Engineer: An asparagine at the start of a helix marks this site on the target, a phage tail assembly protein from Burkholderiaceae.

The target sequence is: MNQPDEKTIPLRKPVKLGSGESEVVYDKLPLREPTAGELDKATSTGGSNIGIGITLIHLVSGLPKSAVEKLSQRDFAEANEYLAGFTDDGPTASAT

The starting minibinder is: SMSEKEKRMVRIAERLAREAVERGDYRSGQRELKRTARENGAASNAFSLSYRFKQYVPAFERQQ

This is the structural model for those sequences.
């Protein structure tokens, strides 16, 4: 029901990278369904569950990994919950 | 390396996948997993836990 193909999360806490003239501010997080290759890349390192989420968000959002690492816990959780929706439509149409 | 909370949540995901296969209702199992993750302060793990749930399903289906 709430699993759109794309979702842009407005960040509760914008992320700032760099300083002075080089400062970049990210105030939203564009997400979409991951490709099989992106899933493979994010899950293949054997890292923590948090690290998997960071890598996947980086790949599907285009934000630098360092920006994703600075997401607030609430924004990071919302992103993870959205992406989890692409894995929770498991097949139940098959005969049991 | 995973924390003890993360390890516990992975075990819960495995159990919920087994139960989902047994009752033939995978969507309800995923919904319960998401709810349980939130209740345990593990919403930041929601994607990885849901992914692990889906990885367990084919193995448990072969056990049916």

How do the two meet?

Analyst: That asparagine, Asn49, touches the binder's Asn45, Ser48 and Arg52. Nearby, binder Phe47 lies in a largely nonpolar pocket between target helices. Every structure and binding outcome here is computed, and none is measured.

Engineer: What does asparagine in place of Gln30 do? That glutamine, in binder helix 2, hydrogen-bonds to the backbone of target Thr87 and rests against Asp88.

Analyst: Predicted binding is weaker, and no reliable pose emerges. Asparagine has the same amide on a shorter side chain, so it may fall short of that backbone.

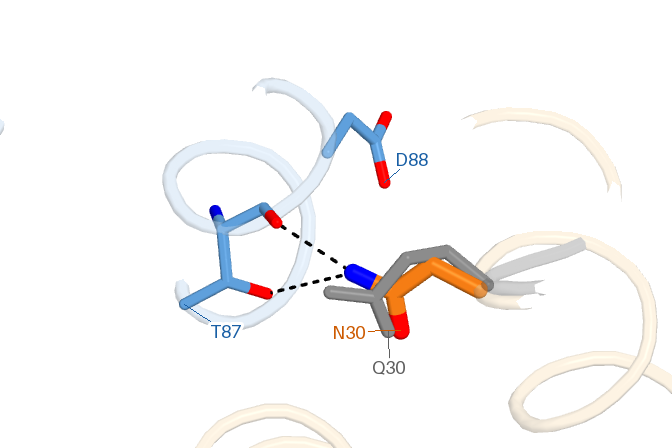
Asparagine (orange) in place of binder Gln30 (gray), with target Thr87 and Asp88 in blue. Each close-up shows one of several predicted models, with close polar atoms joined by dashes; the text counts only contacts that most of the models share.

Engineer: And lysine in place of Glu6, which grazes target Ser48, Asn49 and Ile50 from binder helix 1?

Analyst: That mutation is expected to hurt, and the binder's placement becomes uncertain. The start of a helix exposes backbone NH groups, which may make this part of the target unwelcoming to a positive charge.

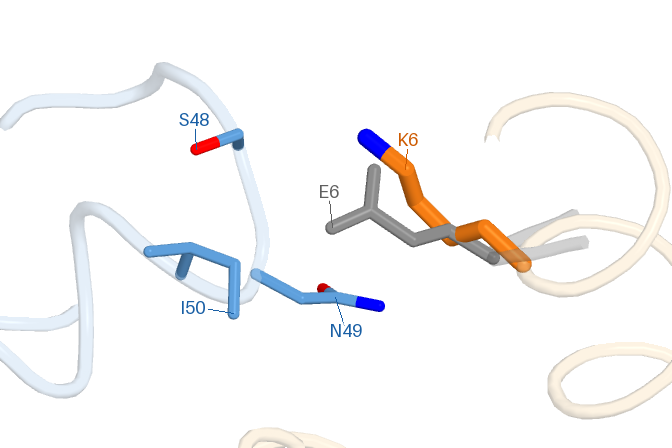
Lysine in place of binder Glu6, with target Ser48, Asn49 and Ile50.

Engineer: The binder's loop residue Ser44 touches target Phe76 and makes a backbone hydrogen bond to Asn80. What about aspartate in its place?

Analyst: Predicted affinity increases greatly, and this design becomes the running best. Asp44 keeps those contacts, adds target Ile50 and Ala77, and hydrogen-bonds to Gln73. Binder Glu6 and Asn45 also gain hydrogen bonds to target Asn49, though Phe47 stops packing against target Asn80 and Lys54 leaves target Thr87. A better-anchored loop probably outweighs those losses.

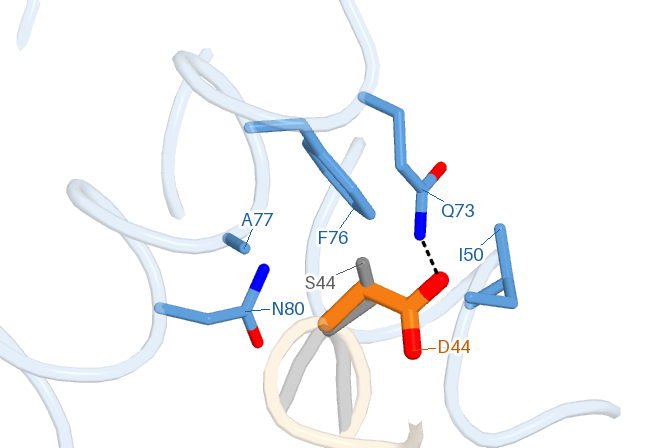
Aspartate in place of binder Ser44, with target Ile50, Gln73, Phe76, Ala77 and Asn80.

Engineer: Given those contacts around target Gln73, how does asparagine in place of Asp44 fare?

Analyst: Predicted binding is much weaker. Asn44 keeps most of the contacts, including the Gln73 hydrogen bond, while binder Glu6 loses its bond to the target's Asn49 backbone. So small a change hardly explains the drop, which suggests the negative charge itself matters.

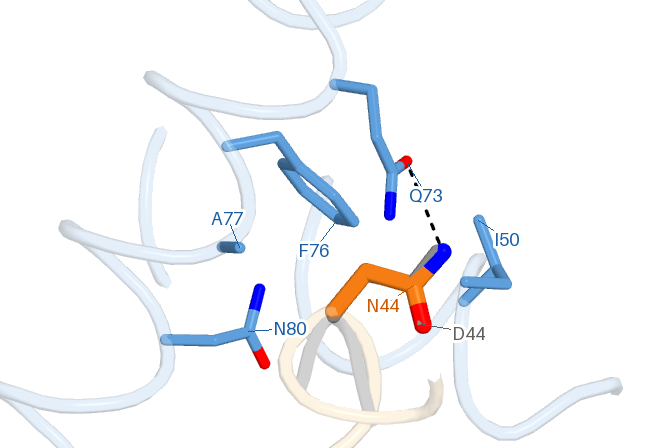
Asparagine in place of binder Asp44, with target Ile50, Gln73, Phe76, Ala77 and Asn80.

Engineer: Take leucine in place of Phe47 with asparagine in place of Ser50, both in binder helix 3. The ring contacts target Leu39, Ile52, Leu56, Leu83, Ala84 and Thr87, while the serine touches Ala84 and hydrogen-bonds to Thr87.

Analyst: The pair is predicted to destabilize the complex severely, leaving no dependable pose. Leucine may underfill the pocket, but this design cannot separate the two mutations.

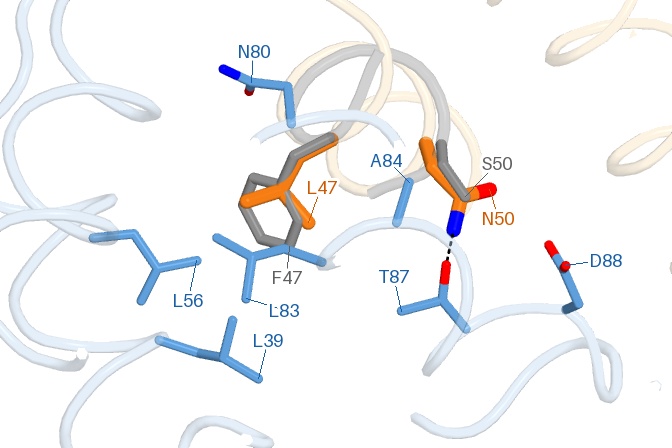
Leucine in place of binder Phe47 and asparagine in place of Ser50, with target Leu39, Leu56, Leu83, Ala84 and Thr87.

Engineer: What happens with arginine in place of Val10, a helix 1 residue that only brushes target Asn49?

Analyst: Predicted affinity decreases. Arg10 hydrogen-bonds to the backbone of target Gly47, and binder Lys34 to that of target Ala84, so the contacts don't explain the loss. Perhaps pinning down a flexible, well-hydrated side chain costs more than the bond returns.

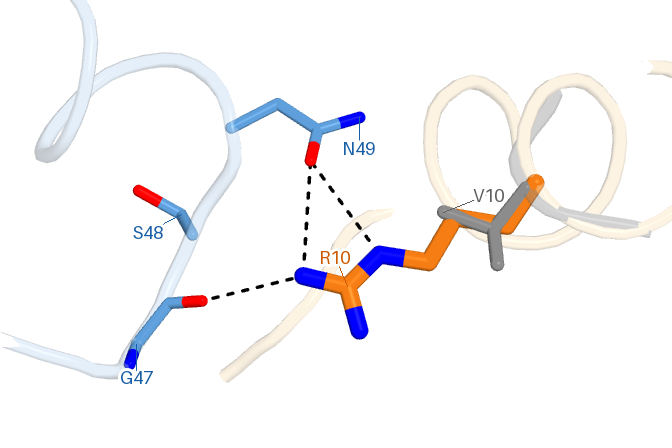
Arginine in place of binder Val10, with target Gly47, Ser48 and Asn49.

Engineer: How about glutamine in place of Phe47, the ring among the target's leucines and Ile52?

Analyst: It is expected to hurt badly, and the binder has no trustworthy placement. A polar amide would likely give up water in that pocket and find little to bond with in return.

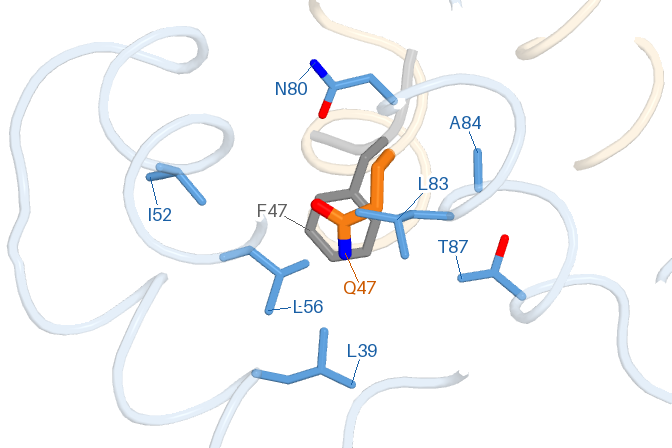
Glutamine in place of binder Phe47, with target Leu39, Ile52, Leu56 and Leu83.

Engineer: Another design has glutamine in place of Arg27 and tyrosine in place of Ala43. In the running best, Arg27 in helix 2 has no consistent target contact, and Ala43 in the loop sits against target Glu81.

Analyst: Together they make predicted binding far weaker, with the pose unresolved. Tyrosine could crowd the loop, or losing arginine's charge could matter near the target's Asp88 and Asp89. Neither mutation can be singled out.

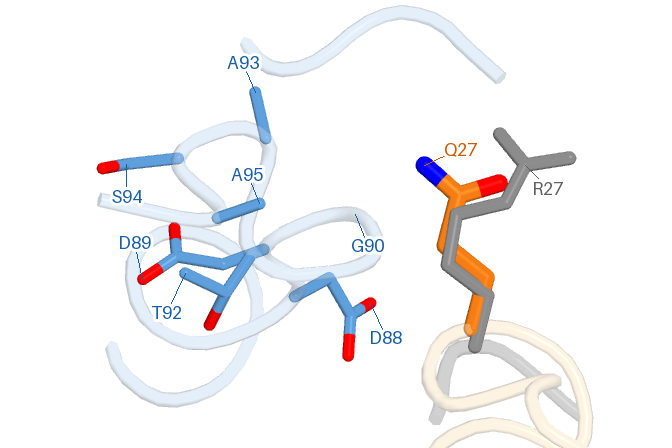
Glutamine in place of binder Arg27, with target Asp88, Asp89, Gly90, Thr92 and Ala93.

Engineer: What of leucine in place of Met2 plus isoleucine in place of Leu49? Met2, at the binder's N-terminal end, skims target Gly47, Ser48 and Asn49, and Leu49 in helix 3 just reaches that asparagine.

Analyst: This design is predicted to destabilize the complex. Leu2 settles against target Ser48, Ile49 stays marginal, and binder Tyr26 gains target Pro91. Those contacts offer no clear cause.

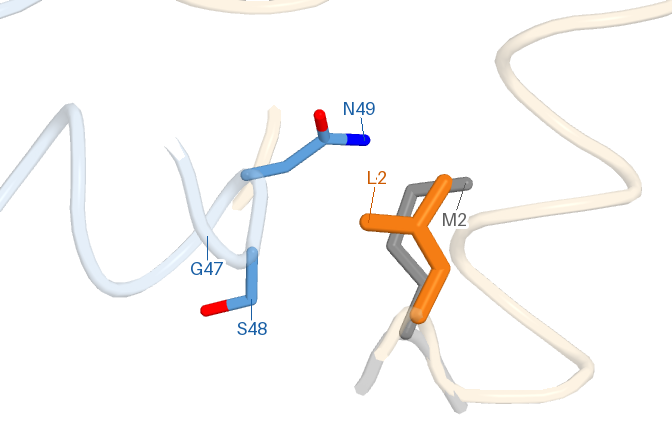
Leucine in place of binder Met2, with target Gly47, Ser48 and Asn49.

Engineer: Tyr51 in binder helix 3 leans on target Thr43. What does valine in its place do?

Analyst: Predicted affinity decreases sharply, and no convincing pose remains. Valine is probably too short to reach Thr43, and its branching near the backbone suits helices poorly.

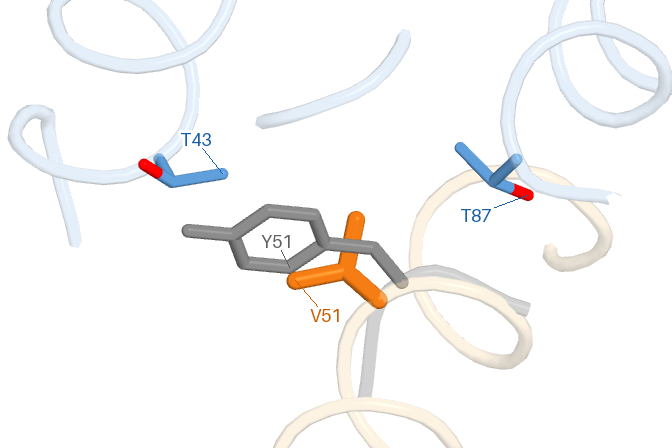
Valine in place of binder Tyr51, with target Thr43 and Thr87.

Engineer: And arginine in place of Tyr51, opposite that same threonine?

Analyst: Predicted binding is again much weaker, with the placement in doubt. Arginine is long and comfortable in helices, so those qualities seem insufficient. Both replacements lack the aromatic ring, which may be what this surface favors.

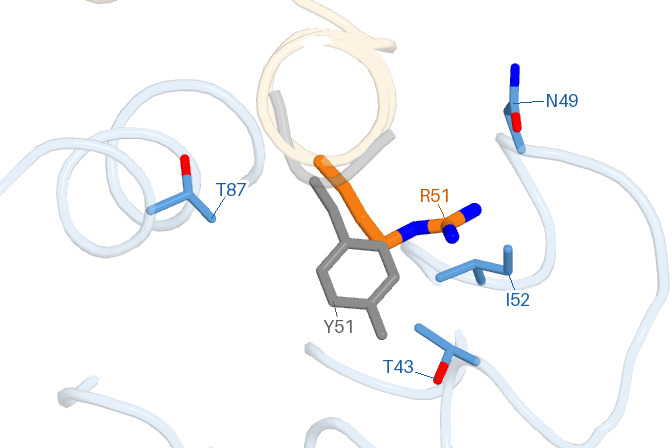
Arginine in place of binder Tyr51, with target Thr43, Asn49, Ile52 and Thr87.

Engineer: Arg38 in binder helix 2 lies against target Glu81 and forms a salt bridge with it. What if glutamine takes its place?

Analyst: That is expected to hurt a great deal. Gln38 still hydrogen-bonds to Glu81, but a neutral amide apparently cannot stand in for the charge pairing and packing.

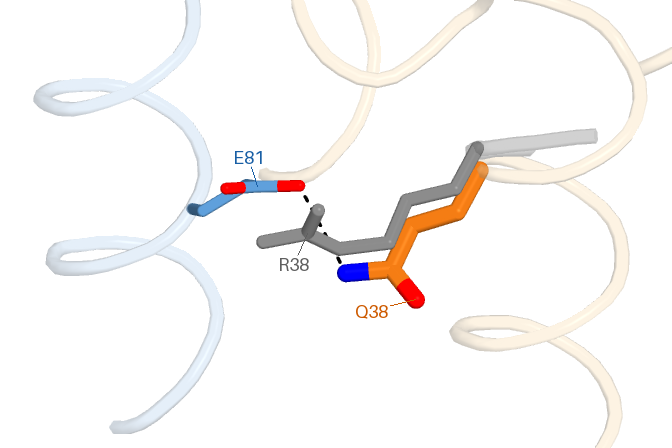
Glutamine in place of binder Arg38, with target Glu81.

Engineer: What about glutamine in place of Asn45, the loop residue that touches and hydrogen-bonds to target Asn49?

Analyst: Predicted binding is much stronger, so Gln45 joins Asp44 in the running best. Its own contacts are the same in kind, but binder Glu6 now presses against target Ser48, and Lys54 returns to target Thr87. The extra methylene may preserve the hydrogen bond while letting the whole binder seat better.

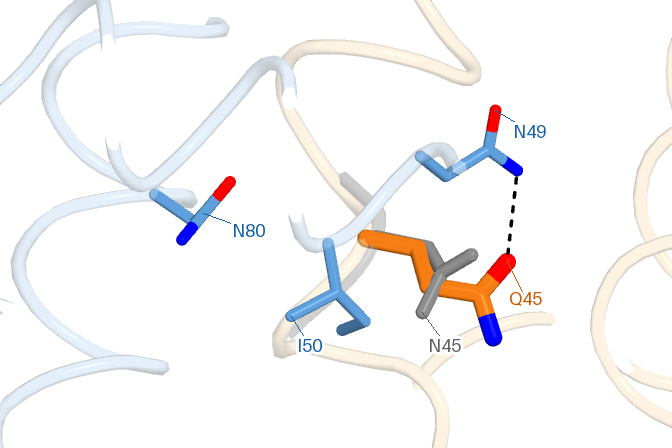
Glutamine in place of binder Asn45, with target Asn49, Ile50 and Asn80.

Engineer: Consider isoleucine in place of Arg27 with tryptophan in place of Phe47. Arg27 now rests on target Gly90 and Pro91, and Phe47 occupies its pocket.

Analyst: The combination is predicted to destabilize the complex greatly. Ile27 meets target Ala93. Trp47 stays in the pocket, adding target Gly53 and Asn80 but losing Thr87. Binder Ala46 comes off target Asn80, and binder Ser48 loses its bond to the target's Asn49 backbone. The larger ring may displace its neighbors, though Ile27 could share the blame.

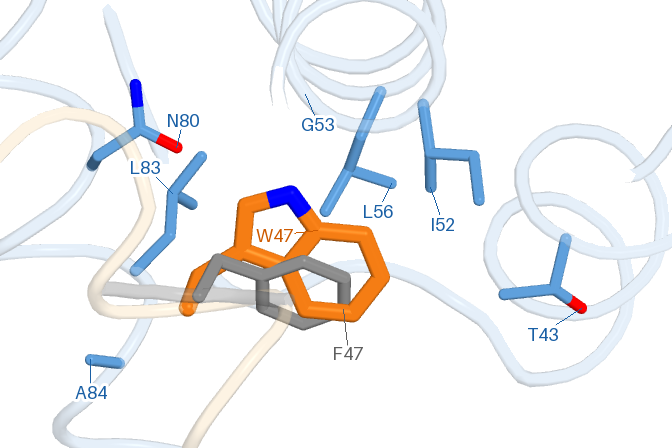
Tryptophan in place of binder Phe47, with target Ile52, Gly53, Leu56, Asn80 and Leu83.

Engineer: Binder Glu6 now contacts target Ser48 and Asn49 and hydrogen-bonds to the backbone of Asn49 and Ile50. How does alanine do in its place?

Analyst: Predicted affinity decreases steeply. Ala6 scarcely reaches Asn49, and binder Met2 loses target Ser48. The carboxylate probably caps the target helix by accepting bonds from its free NH groups, which neither alanine nor the earlier lysine can do.

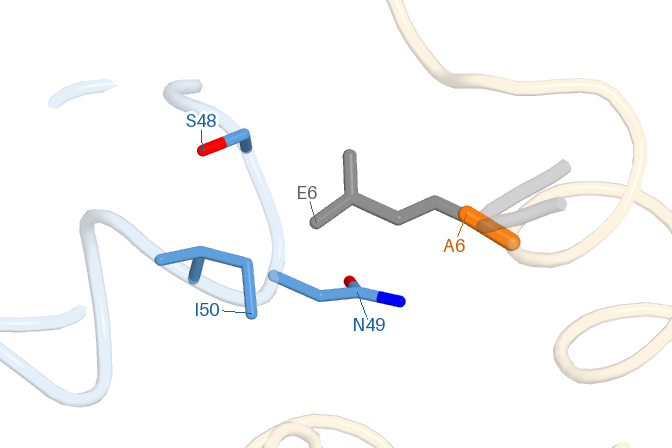
Alanine in place of binder Glu6, with target Ser48, Asn49 and Ile50.

Engineer: And tryptophan in place of Ala46, which sits in helix 3 against target Asn80 and Glu81?

Analyst: It is expected to hurt severely. Trp46 touches target Ala84 instead. Binder Lys34 gains a salt bridge to target Glu81, but binder Gln30, Ala43 and Asp44 lose contacts with target Thr87, Glu81 and Ala77, respectively. The bulky ring likely wedges apart a close-fitting region.

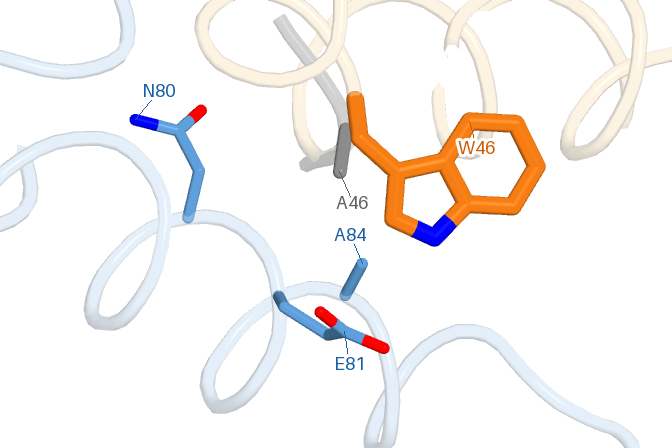
Tryptophan in place of binder Ala46, with target Asn80, Glu81 and Ala84.

Engineer: In binder helix 3, what about alanine in place of Ser48 with histidine in place of Ser50? Ser48 touches target Asn49 and hydrogen-bonds to its backbone, while Ser50 touches target Ala84 and bonds to Thr87.

Analyst: The pair is predicted to stabilize the complex, and both mutations enter the running best. The serines' hydrogen bonds go, but Ala48 nestles against target Asn49 and Ile52, and His50 covers Ala84 and Thr87. Binder Phe47 adds a backbone hydrogen bond to target Asn80. Better packing plausibly accounts for the gain, though neither mutation is isolated.

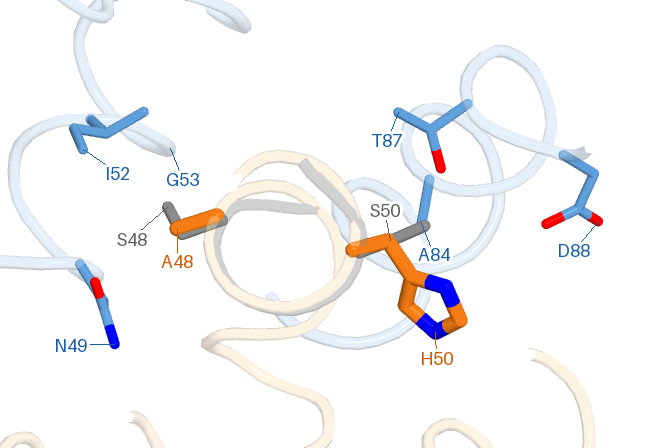
Alanine in place of binder Ser48 and histidine in place of Ser50, with target Asn49, Ile52, Ala84 and Thr87.

Engineer: What does aspartate in place of Glu6 do, where the glutamate bonds to the target backbone at Asn49 and Ile50?

Analyst: Predicted binding is far weaker. Asp6 makes only glancing contact with target Ser48 and Asn49, and binder Met2 again comes off that serine. The charge is unchanged, so reach appears to matter as well.

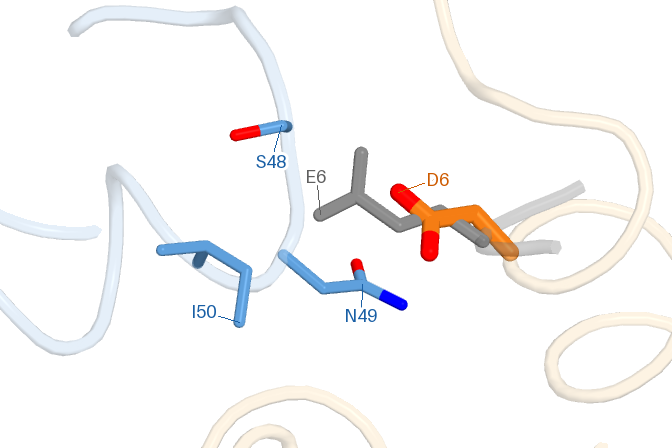
Aspartate in place of binder Glu6, with target Ser48, Asn49 and Ile50.

Engineer: And glutamate in place of binder Leu49, which hardly meets target Asn49?

Analyst: Predicted affinity decreases greatly, and no pose can be trusted. That faint contact doesn't explain it. Leucine may support the binder's own fold, or the added charge may be repelled by acidic target residues.

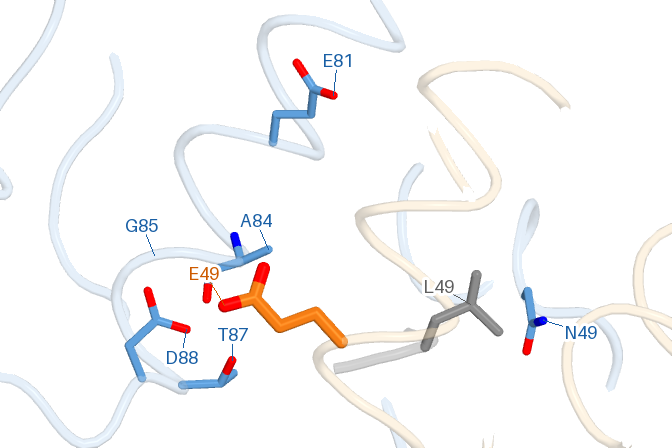
Glutamate in place of binder Leu49, overlaid on the earlier design's pose, with target Asn49, Glu81, Ala84 and Asp88.

Engineer: Which design comes out best overall?

Analyst: The one with aspartate in place of Ser44, glutamine in place of Asn45, alanine in place of Ser48 and histidine in place of Ser50. Its predicted binding is much stronger than the starting design's, and its interface is modelled with confidence.

Its sequence is: SMSEKEKRMVRIAERLAREAVERGDYRSGQRELKRTARENGAADQAFALHYRFKQYVPAFERQQ

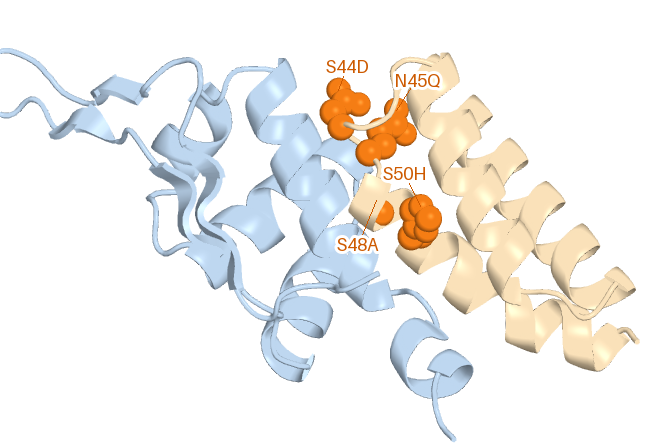
The whole final complex, with the target pale blue, the binder pale orange and side chains that differ from the start as orange spheres.

Engineer: So what does this target want from a binder?

Analyst: The predictions favor phenylalanine at binder position 47, in the pocket lined by target Leu39, Ile52, Leu56 and Leu83, and tyrosine at 51 against target Thr43. Beside them, they favor a small residue at 46 and the pairing of alanine at 48 with histidine at 50.

Around that core, the favored polar residues are specific in length and charge: glutamate at 6 for the target backbone at Asn49 and Ile50, glutamine at 45 for target Asn49, aspartate at 44 for target Gln73, and arginine at 38 for target Glu81.

The predictions argue against a polar side chain in the pocket, bulk at 46, losing the ring at 51, shortening 6 or 30, neutralizing 38 or 44, and placing arginine at 10 or glutamate at 49. A new contact alone is a poor guide, since several designs gain one while predicted affinity decreases.